Engineer: The target is an addiction module antitoxin from Gammaproteobacteria, and its site mixes oily side chains with charged ones. A binder has to shield the first kind from water without leaving the second buried and unpaired. We start from a 63-residue minibinder with three helices.

Target: MNINFTDEFRQHVRRLGRRYRSIRGDLTSLLEQLEAGETPGDQIQGTGYTVYKARVKNSDARRGKTGGYRVIYYIQTESSVTLLAMYSKSDQADIGVEAVRRILGHHLERN

Starting binder: MSEEERRKKEERTRRALRLLNVIIALFPGFGDALGYVKKLFERYKDPELLEKALKRFKEEESQ

Predicted complex (target, then binder):
Amino acid sequence: MNINFTDEFRQHVRRLGRRYRSIRGDLTSLLEQLEAGETPGDQIQGTGYTVYKARVKNSDARRGKTGGYRVIYYIQTESSVTLLAMYSKSDQADIGVEAVRRILGHHLERN
Amino acid sequence: MSEEERRKKEERTRRALRLLNVIIALFPGFGDALGYVKKLFERYKDPELLEKALKRFKEEESQ
């Protein structure tokens, strides 16, 4: 399984990484699952694509009320997934279908 | 080495390299160190070097 990501996703990771030192290990665990062909998380309906919202442990979670990370990704081809967004639930509310559609639409226009 | 053992070693290598490539692209501040491990693997053909690098990258390194 090939793993791709958008520039926006990379920017999200960099921003989170300034606050949460553990993000490298926590995110790498998800990458291992995706590479193995696993599709962790709950599928988000209504987008027109096979989109998942994965819960990723935030190992730095003792800094306050915890919610962990959320990673939004979709099945781009039979052999590839693309990472679209990452956020800490303690920093913002969960993403809705319309926000996912907007992120997908922007990504697809650029490809 | 049996055909099955060679196939498993090749699969471990491909998995580790794919993961390293994604990590290098996501975390460019650490890309040079991981790129060095890839070069060591290319010279010695030992997937344990790749897997050890991934394990250490996952663990806390900021000291």

How do the two meet?

Analyst: Every structure and binding outcome here is a computational estimate, with no measurement behind it. The binder's Leu19, Val22, Ala25 and Leu26 in helix 1, with Phe27 just beyond, cover a patch that includes target Phe5, Phe9, Val13, Leu27 and Leu31. Around it, charged binder residues pair with target Arg24, Glu32 and Glu35.

Engineer: With that as the baseline, what happens on changing binder Arg18 to Lys and Phe27 to Asn?

Analyst: The candidate is predicted to bind far more weakly, with no reliable placement on the target. In the baseline, Arg18 forms a salt bridge with target Glu35, and Phe27 rests against target Val13, Arg24 and Leu27. A small amide probably cannot replace that ring, though Lys may contribute to the loss.

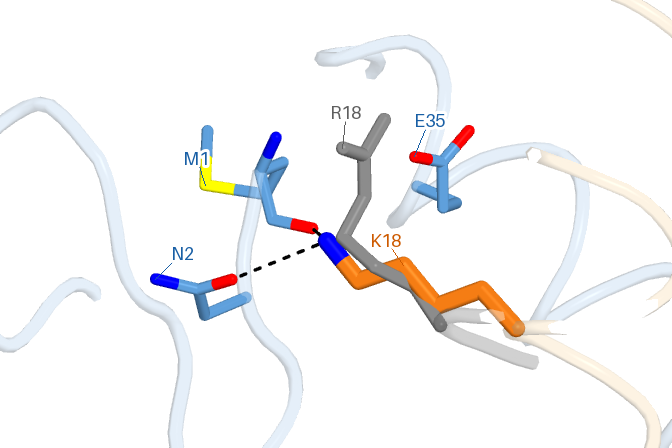
Arg18 to Lys, with the old side chain gray, the new one orange, and target Met1, Asn2 and Glu35 blue. Each close-up shows one of several predicted models, with close polar atoms joined by dashes; only those that persist from model to model count as bonds in the text.

Engineer: What about Leu26 to Arg, Phe30 to Leu in helix 2, and Glu61 to Arg in the tail?

Analyst: Together they are predicted to be strongly deleterious. Leu26 touches target Phe5, Phe9 and Arg10, while Phe30 and Glu61 meet target Arg24, the latter through a salt bridge. No dependable pose emerges, plausibly because both new arginines bring positive charge toward target arginines.

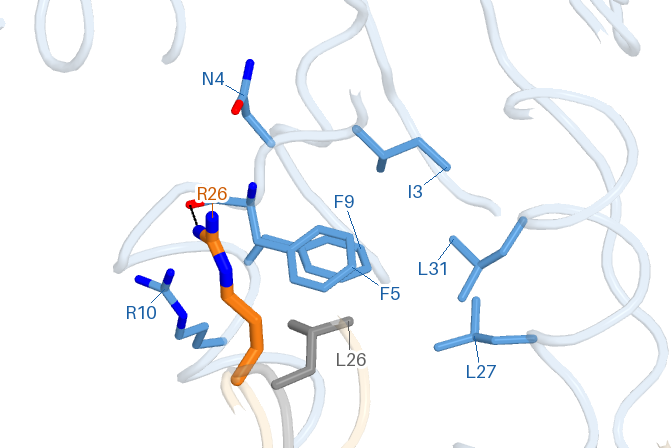
Leu26 to Arg beside target Phe5, Phe9 and Arg10.

Engineer: Within helix 1, how do Leu19 to Ala and Ala25 to Tyr fare?

Analyst: Much weaker binding is predicted, and the new contacts are uncertain. Leu19 spans target Leu31, Glu32 and Glu35, and Ala25 sits against target Phe5. The pair may open a gap at one spot while crowding the other.

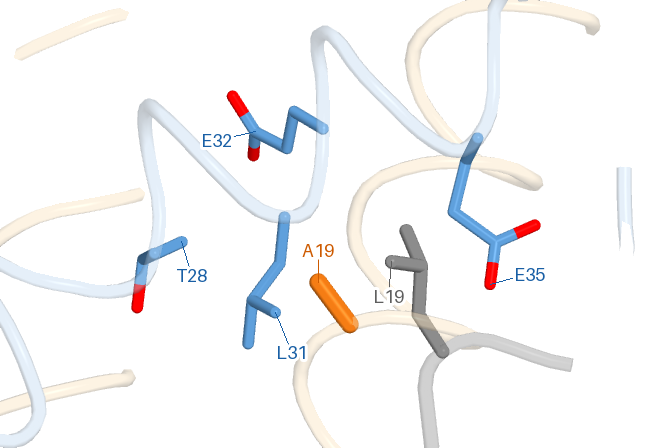
Leu19 to Ala near target Leu31, Glu32 and Glu35.

Engineer: And Phe27 to Met, with Lys58 to Tyr in helix 3?

Analyst: This candidate is predicted to bind far more weakly and finds no settled position. Lys58 lies along target Gly25 and Thr28 and pairs with Glu32, a salt bridge that Tyr cannot make. Met remains hydrophobic but lacks the flat, rigid face of Phe.

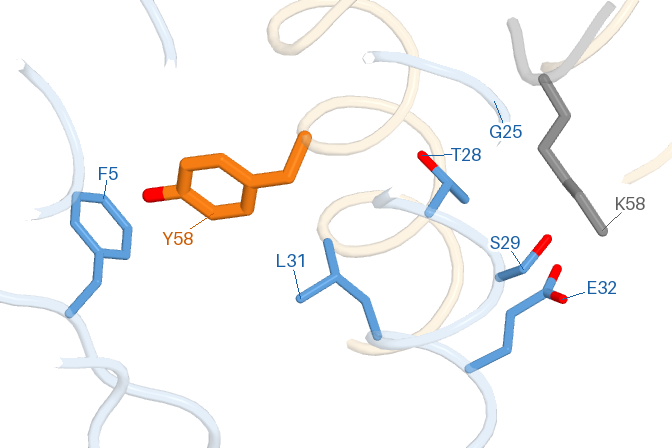
Lys58 to Tyr, laid onto the baseline pose, near target Gly25, Thr28 and Glu32.

Engineer: Suppose the same positions take Phe27 to Trp and Lys58 to Asn.

Analyst: That is also predicted to be strongly deleterious, without a trustworthy pose. The charge facing target Glu32 is again missing, and Trp may be too large for the space beside target Val13 and Leu27.

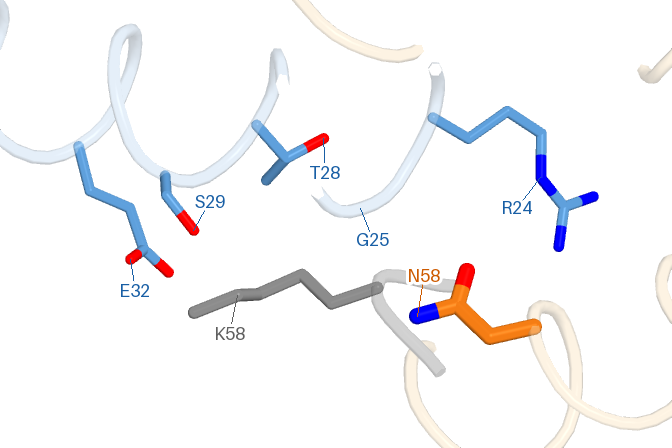
Lys58 to Asn, laid onto the baseline pose, near target Thr28 and Glu32.

Engineer: What follows from Leu26 to Tyr and, in helix 2, Pro28 to Lys?

Analyst: Binding is predicted to be much weaker, and the arrangement is unresolved. Tyr adds bulk and a hydroxyl where Leu meets target Phe5 and Phe9. Pro28 has no lasting target contact, so any effect there may come through backbone shape.

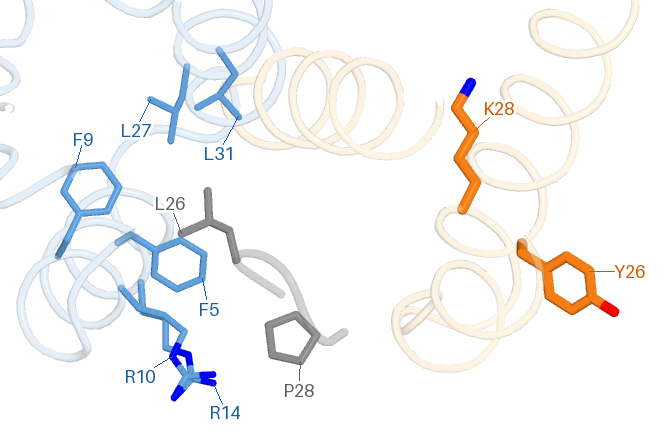
Leu26 to Tyr and Pro28 to Lys, overlaid on the baseline pose, with target Phe5, Phe9 and Arg10.

Engineer: How about Leu26 to Gln with Phe30 to Trp?

Analyst: The pair is predicted to be highly deleterious. No clear complex forms to inspect, but burying a polar amide against target Phe5 and Phe9 could be costly, as could a larger ring beside target Arg24.

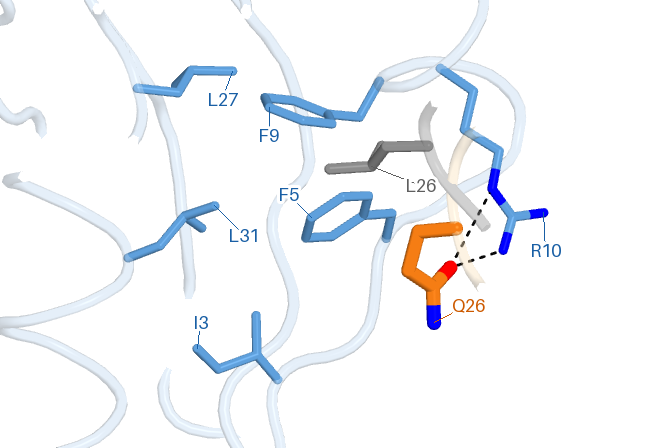
Leu26 to Gln among target Phe5, Phe9 and Leu27.

Engineer: Take Arg18 to Phe, Lys58 to Ser and Glu61 to Asn together.

Analyst: The candidate is predicted to bind more weakly, by less than the earlier ones, though its placement is also uncertain. It gives up the charges that pair with target Glu35, Glu32 and Arg24, respectively. Keeping the hydrophobic center may limit the damage.

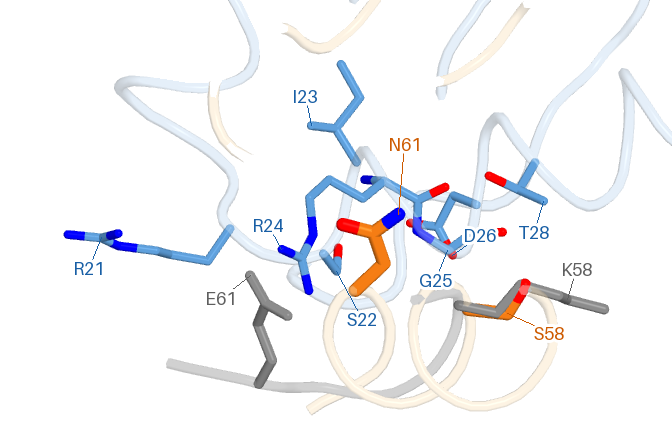
Glu61 to Asn and Lys58 to Ser, overlaid on the baseline pose, near target Arg24, Gly25 and Thr28.

Engineer: What do Leu26 to Ile and Phe27 to Arg do?

Analyst: They are predicted to weaken binding greatly, leaving no credible pose. Ile preserves hydrophobic character near target Phe5 and Phe9. Arg is the likelier problem, since it puts a positive charge where the ring meets target Val13, Leu27 and Arg24.

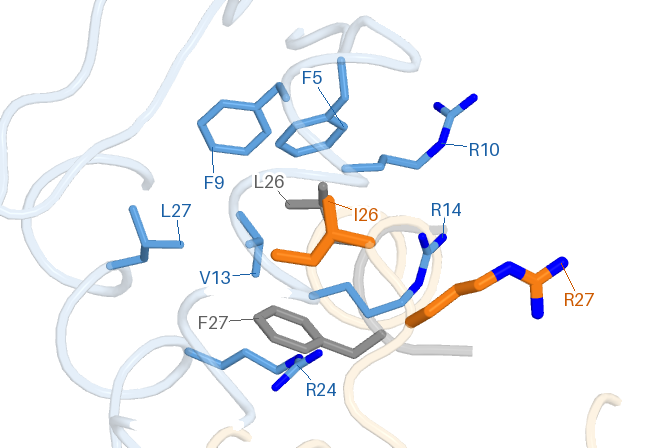
Leu26 to Ile and Phe27 to Arg with target Phe9, Val13, Arg24 and Leu27.

Engineer: How about Phe57 to Ala in helix 3 and Ser62 to Tyr in the tail?

Analyst: This candidate is predicted to bind more tightly and becomes the baseline. Phe57 leans on target Arg24 and Ser62 grazes target Arg21, whereas neither replacement holds a steady contact. The binder shifts: its Phe27 reaches target Ile23 and its Asp32 pairs with Arg24, while its Val22, Phe30 and Lys58 lose touch with target Leu31, Arg24 and Gly25, respectively. The gain may come from this reseating.

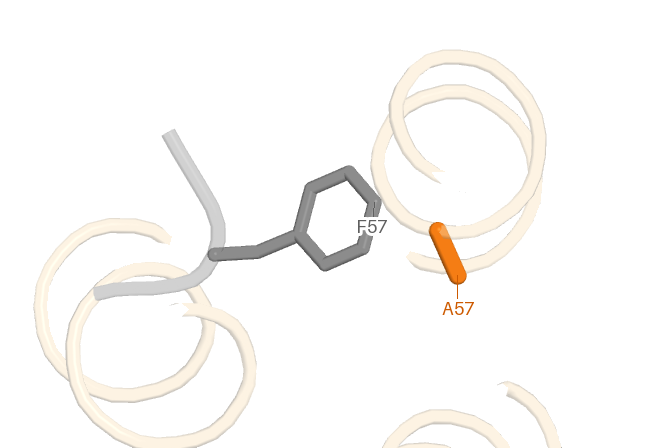
Phe57 to Ala, with the old binder laid onto the new pose and no target residue near enough to draw.

Engineer: From there, what of Arg18 to Tyr, Leu26 to Phe and Phe27 to Asp?

Analyst: Far weaker binding is predicted, with no reliable geometry. In this baseline Arg18 hydrogen-bonds to target Asn2, while Leu26 and Phe27 cover the oily patch. Asp would be expensive to strip of water there, although the other mutations may also hurt.

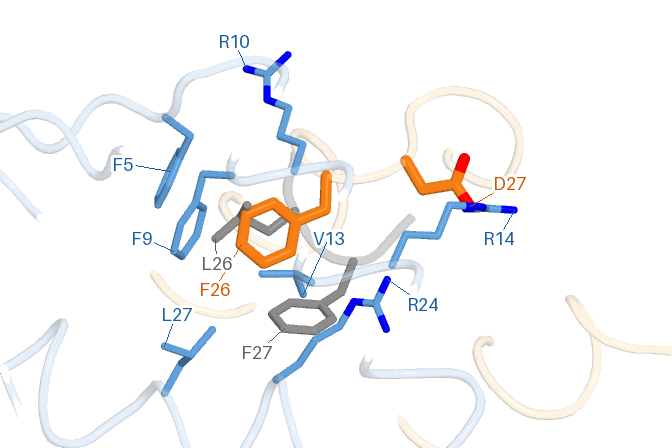
Leu26 to Phe and Phe27 to Asp beside target Phe5, Val13 and Leu27.

Engineer: And Ala25 to Gly with Glu61 to Pro?

Analyst: These are predicted to be beneficial, and both enter the baseline. Ala25 rests on target Phe5, but Gly only brushes it and Arg10. Glu61 has already lost its partner, and Pro just skims target Arg21 and Arg24. The pose moves again: binder Val22 and Phe30 regain target Leu31 and Arg24, and Arg18 meets target Glu35, while binder Asp32 and Tyr36 leave target Arg24 and Thr28. A trimmed helix face and stiffer tail may let other residues fit better.

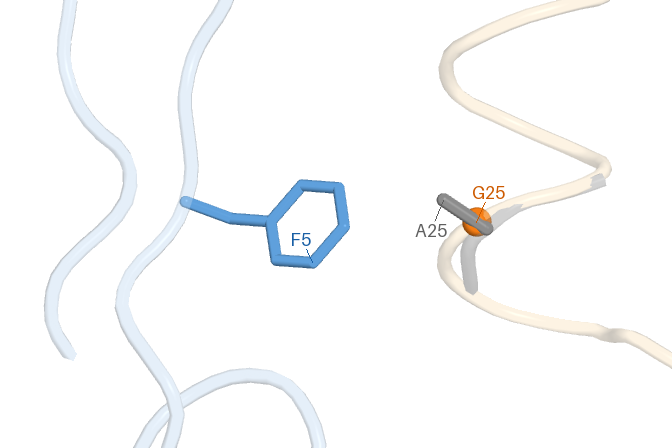
Ala25 to Gly next to target Phe5.

Engineer: What happens with Leu26 to Ile and Phe30 to Asp?

Analyst: The candidate is predicted to bind more weakly. Ile keeps target Phe5 and Phe9 and trades Arg10 for Val13 and Leu27, but Asp30 loses the ring's contact with target Arg24. As the binder shifts, its Asp32 pairs with Arg24 and helix 1 loses contacts with target Leu31 and Glu35, which may outweigh the gains.

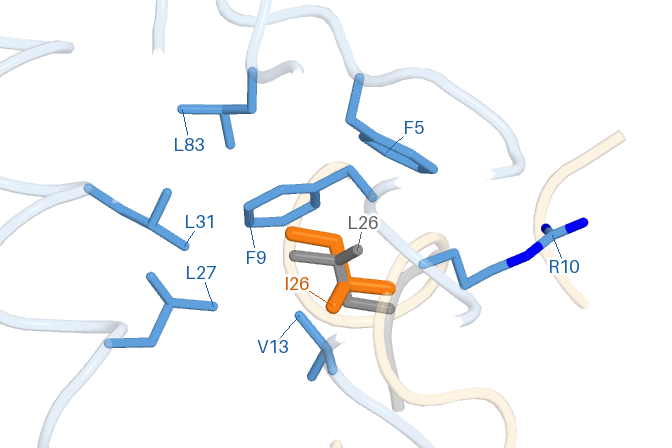
Leu26 to Ile among target Phe5, Phe9, Val13 and Leu27.

Engineer: Consider Phe27 to Val and Tyr62 to Phe.

Analyst: They are predicted to be strongly deleterious, with no defined pose. Tyr62 now lies against target Gly17, Arg21 and Ile23 and makes a backbone-to-backbone hydrogen bond with Arg21. Phe could in principle keep those, so suspicion falls more on Val, which probably cannot span the space Phe27 fills.

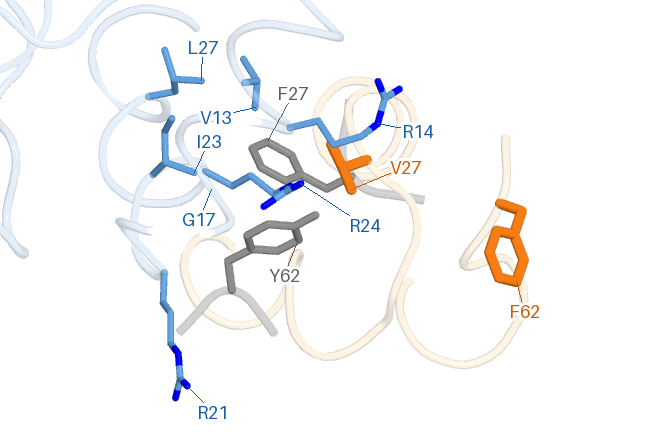
Phe27 to Val and Tyr62 to Phe with target Val13, Gly17, Arg21 and Ile23.

Engineer: What about Arg15 to Leu in helix 1, Leu26 to Asp and Tyr62 to Trp?

Analyst: That candidate is predicted to bind much more weakly and cannot be placed with confidence. Leu forfeits the salt bridge from Arg15 to target Glu35, Asp brings charge toward target Phe5 and Phe9, and Trp may crowd target Gly17. Any of these could matter.

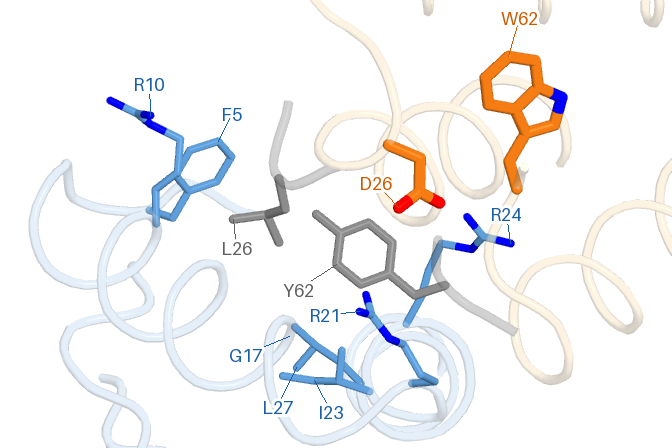
Leu26 to Asp and Tyr62 to Trp, laid onto the baseline pose, with target Phe5, Gly17 and Arg21.

Engineer: How do Leu19 to Phe, Ala57 to Val and, at the chain's end, Gln63 to Phe fare?

Analyst: The set is predicted to be highly deleterious, and its contacts are unresolved. Phe may overfill the space Leu19 occupies by target Leu31. Ala57 has a backbone hydrogen bond with target Arg24 that a branched side chain could disturb, while Gln63 only grazes target Arg21.

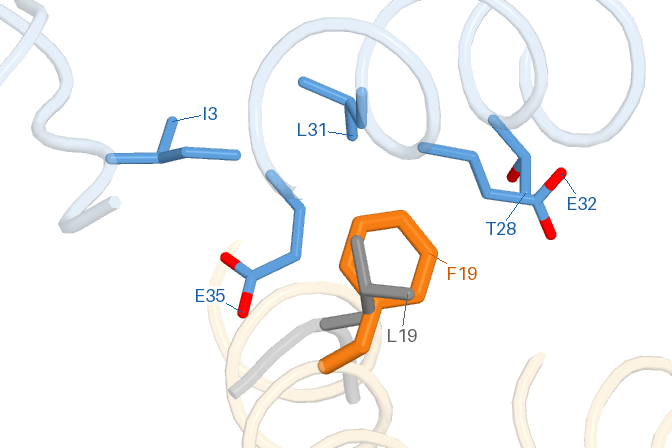
Leu19 to Phe beside target Leu31, Glu32 and Glu35.

Engineer: And Leu26 to Ile, with Leu49 to Ile and Leu54 to Ile in helix 3?

Analyst: This candidate is predicted to bind more tightly, so all three join the baseline. Ile26 again exchanges target Arg10 for Val13 and Leu27 while keeping Phe5 and Phe9. Position 49 still has no steady contact, and Ile54 gains only a light touch on target Thr28 and Glu32. Binder Val22 and Ile23 lose target Phe5 and Thr28, respectively. Better hydrophobic fit at 26 is plausible, which would point to the accompanying mutations in the earlier Ile26 losses, but no candidate isolates it.

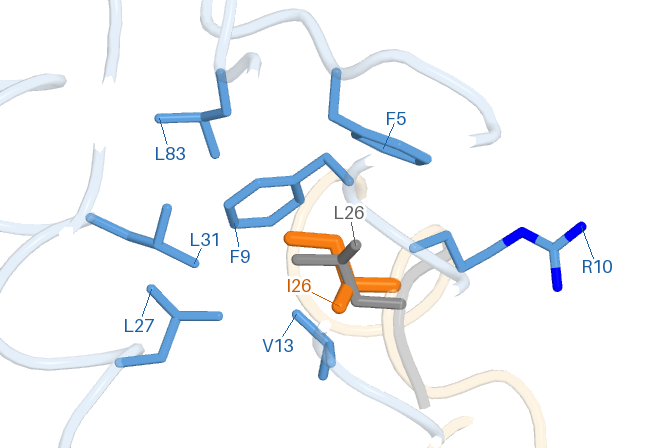
Leu26 to Ile with target Phe5, Phe9, Val13 and Leu27.

Engineer: What comes of Phe27 to His, Lys58 to Arg and, in the tail, Glu60 to Lys?

Analyst: Far weaker binding is predicted, without a convincing pose. His offers a smaller, more polar ring to target Val13 and Leu27. Arg keeps the charge facing target Glu32 but changes its shape. Glu60 has a backbone hydrogen bond with target Arg24, which a nearby Lys might repel.

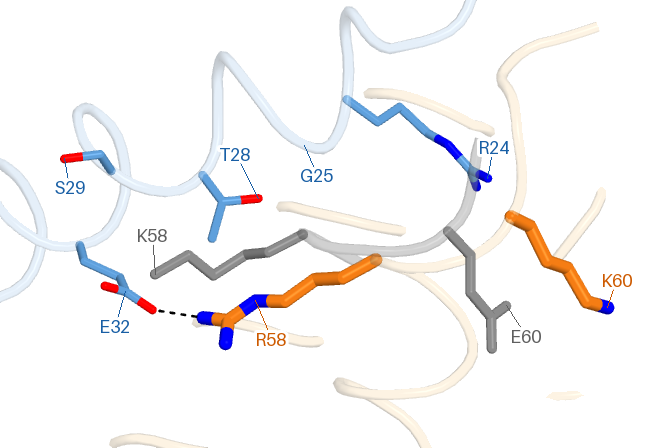
Lys58 to Arg and Glu60 to Lys near target Arg24, Thr28 and Glu32.

Engineer: Which design comes out best overall?

Analyst: The one carrying Ala25 to Gly, Leu26 to Ile, Leu49 to Ile, Leu54 to Ile, Phe57 to Ala, Glu61 to Pro and Ser62 to Tyr. It is predicted to bind far more tightly than the start, with a confidently modelled interface.

Final binder: MSEEERRKKEERTRRALRLLNVIIGIFPGFGDALGYVKKLFERYKDPEILEKAIKRAKEEPYQ

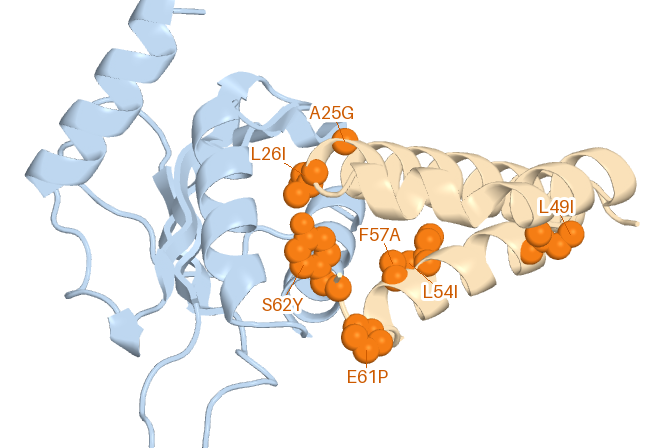
The whole final complex, with the target pale blue, the binder pale orange and side chains that differ from the start as orange spheres.

Engineer: So what does this target want from a binder?

Analyst: The mutations all come in groups, so preferences at single positions are inferences. The predictions favor a closely fitted hydrophobic center on the binder: Leu19 and Val22 over target Leu31, Ile26 against target Phe5, Phe9, Val13 and Leu27, and Phe27 against target Val13, Ile23, Arg24 and Leu27. Every candidate that replaces Phe27 is predicted to bind far more weakly.

At the rim, they favor positive charges, with binder Arg15 and Arg18 facing target Glu35 and Lys58 facing target Glu32. Target Arg24 is met by the ring of Phe30 and by backbone hydrogen bonds involving Ala57 and Glu60, with no salt bridge required. Small residues at 25 and 57, along with Pro61, accompany a pose that lays Tyr62 over target Gly17 and Ile23.

They disfavor polar or charged side chains at 26 and 27, aromatic rings at 19 and 26, and giving up the positive charges opposite the target's glutamates.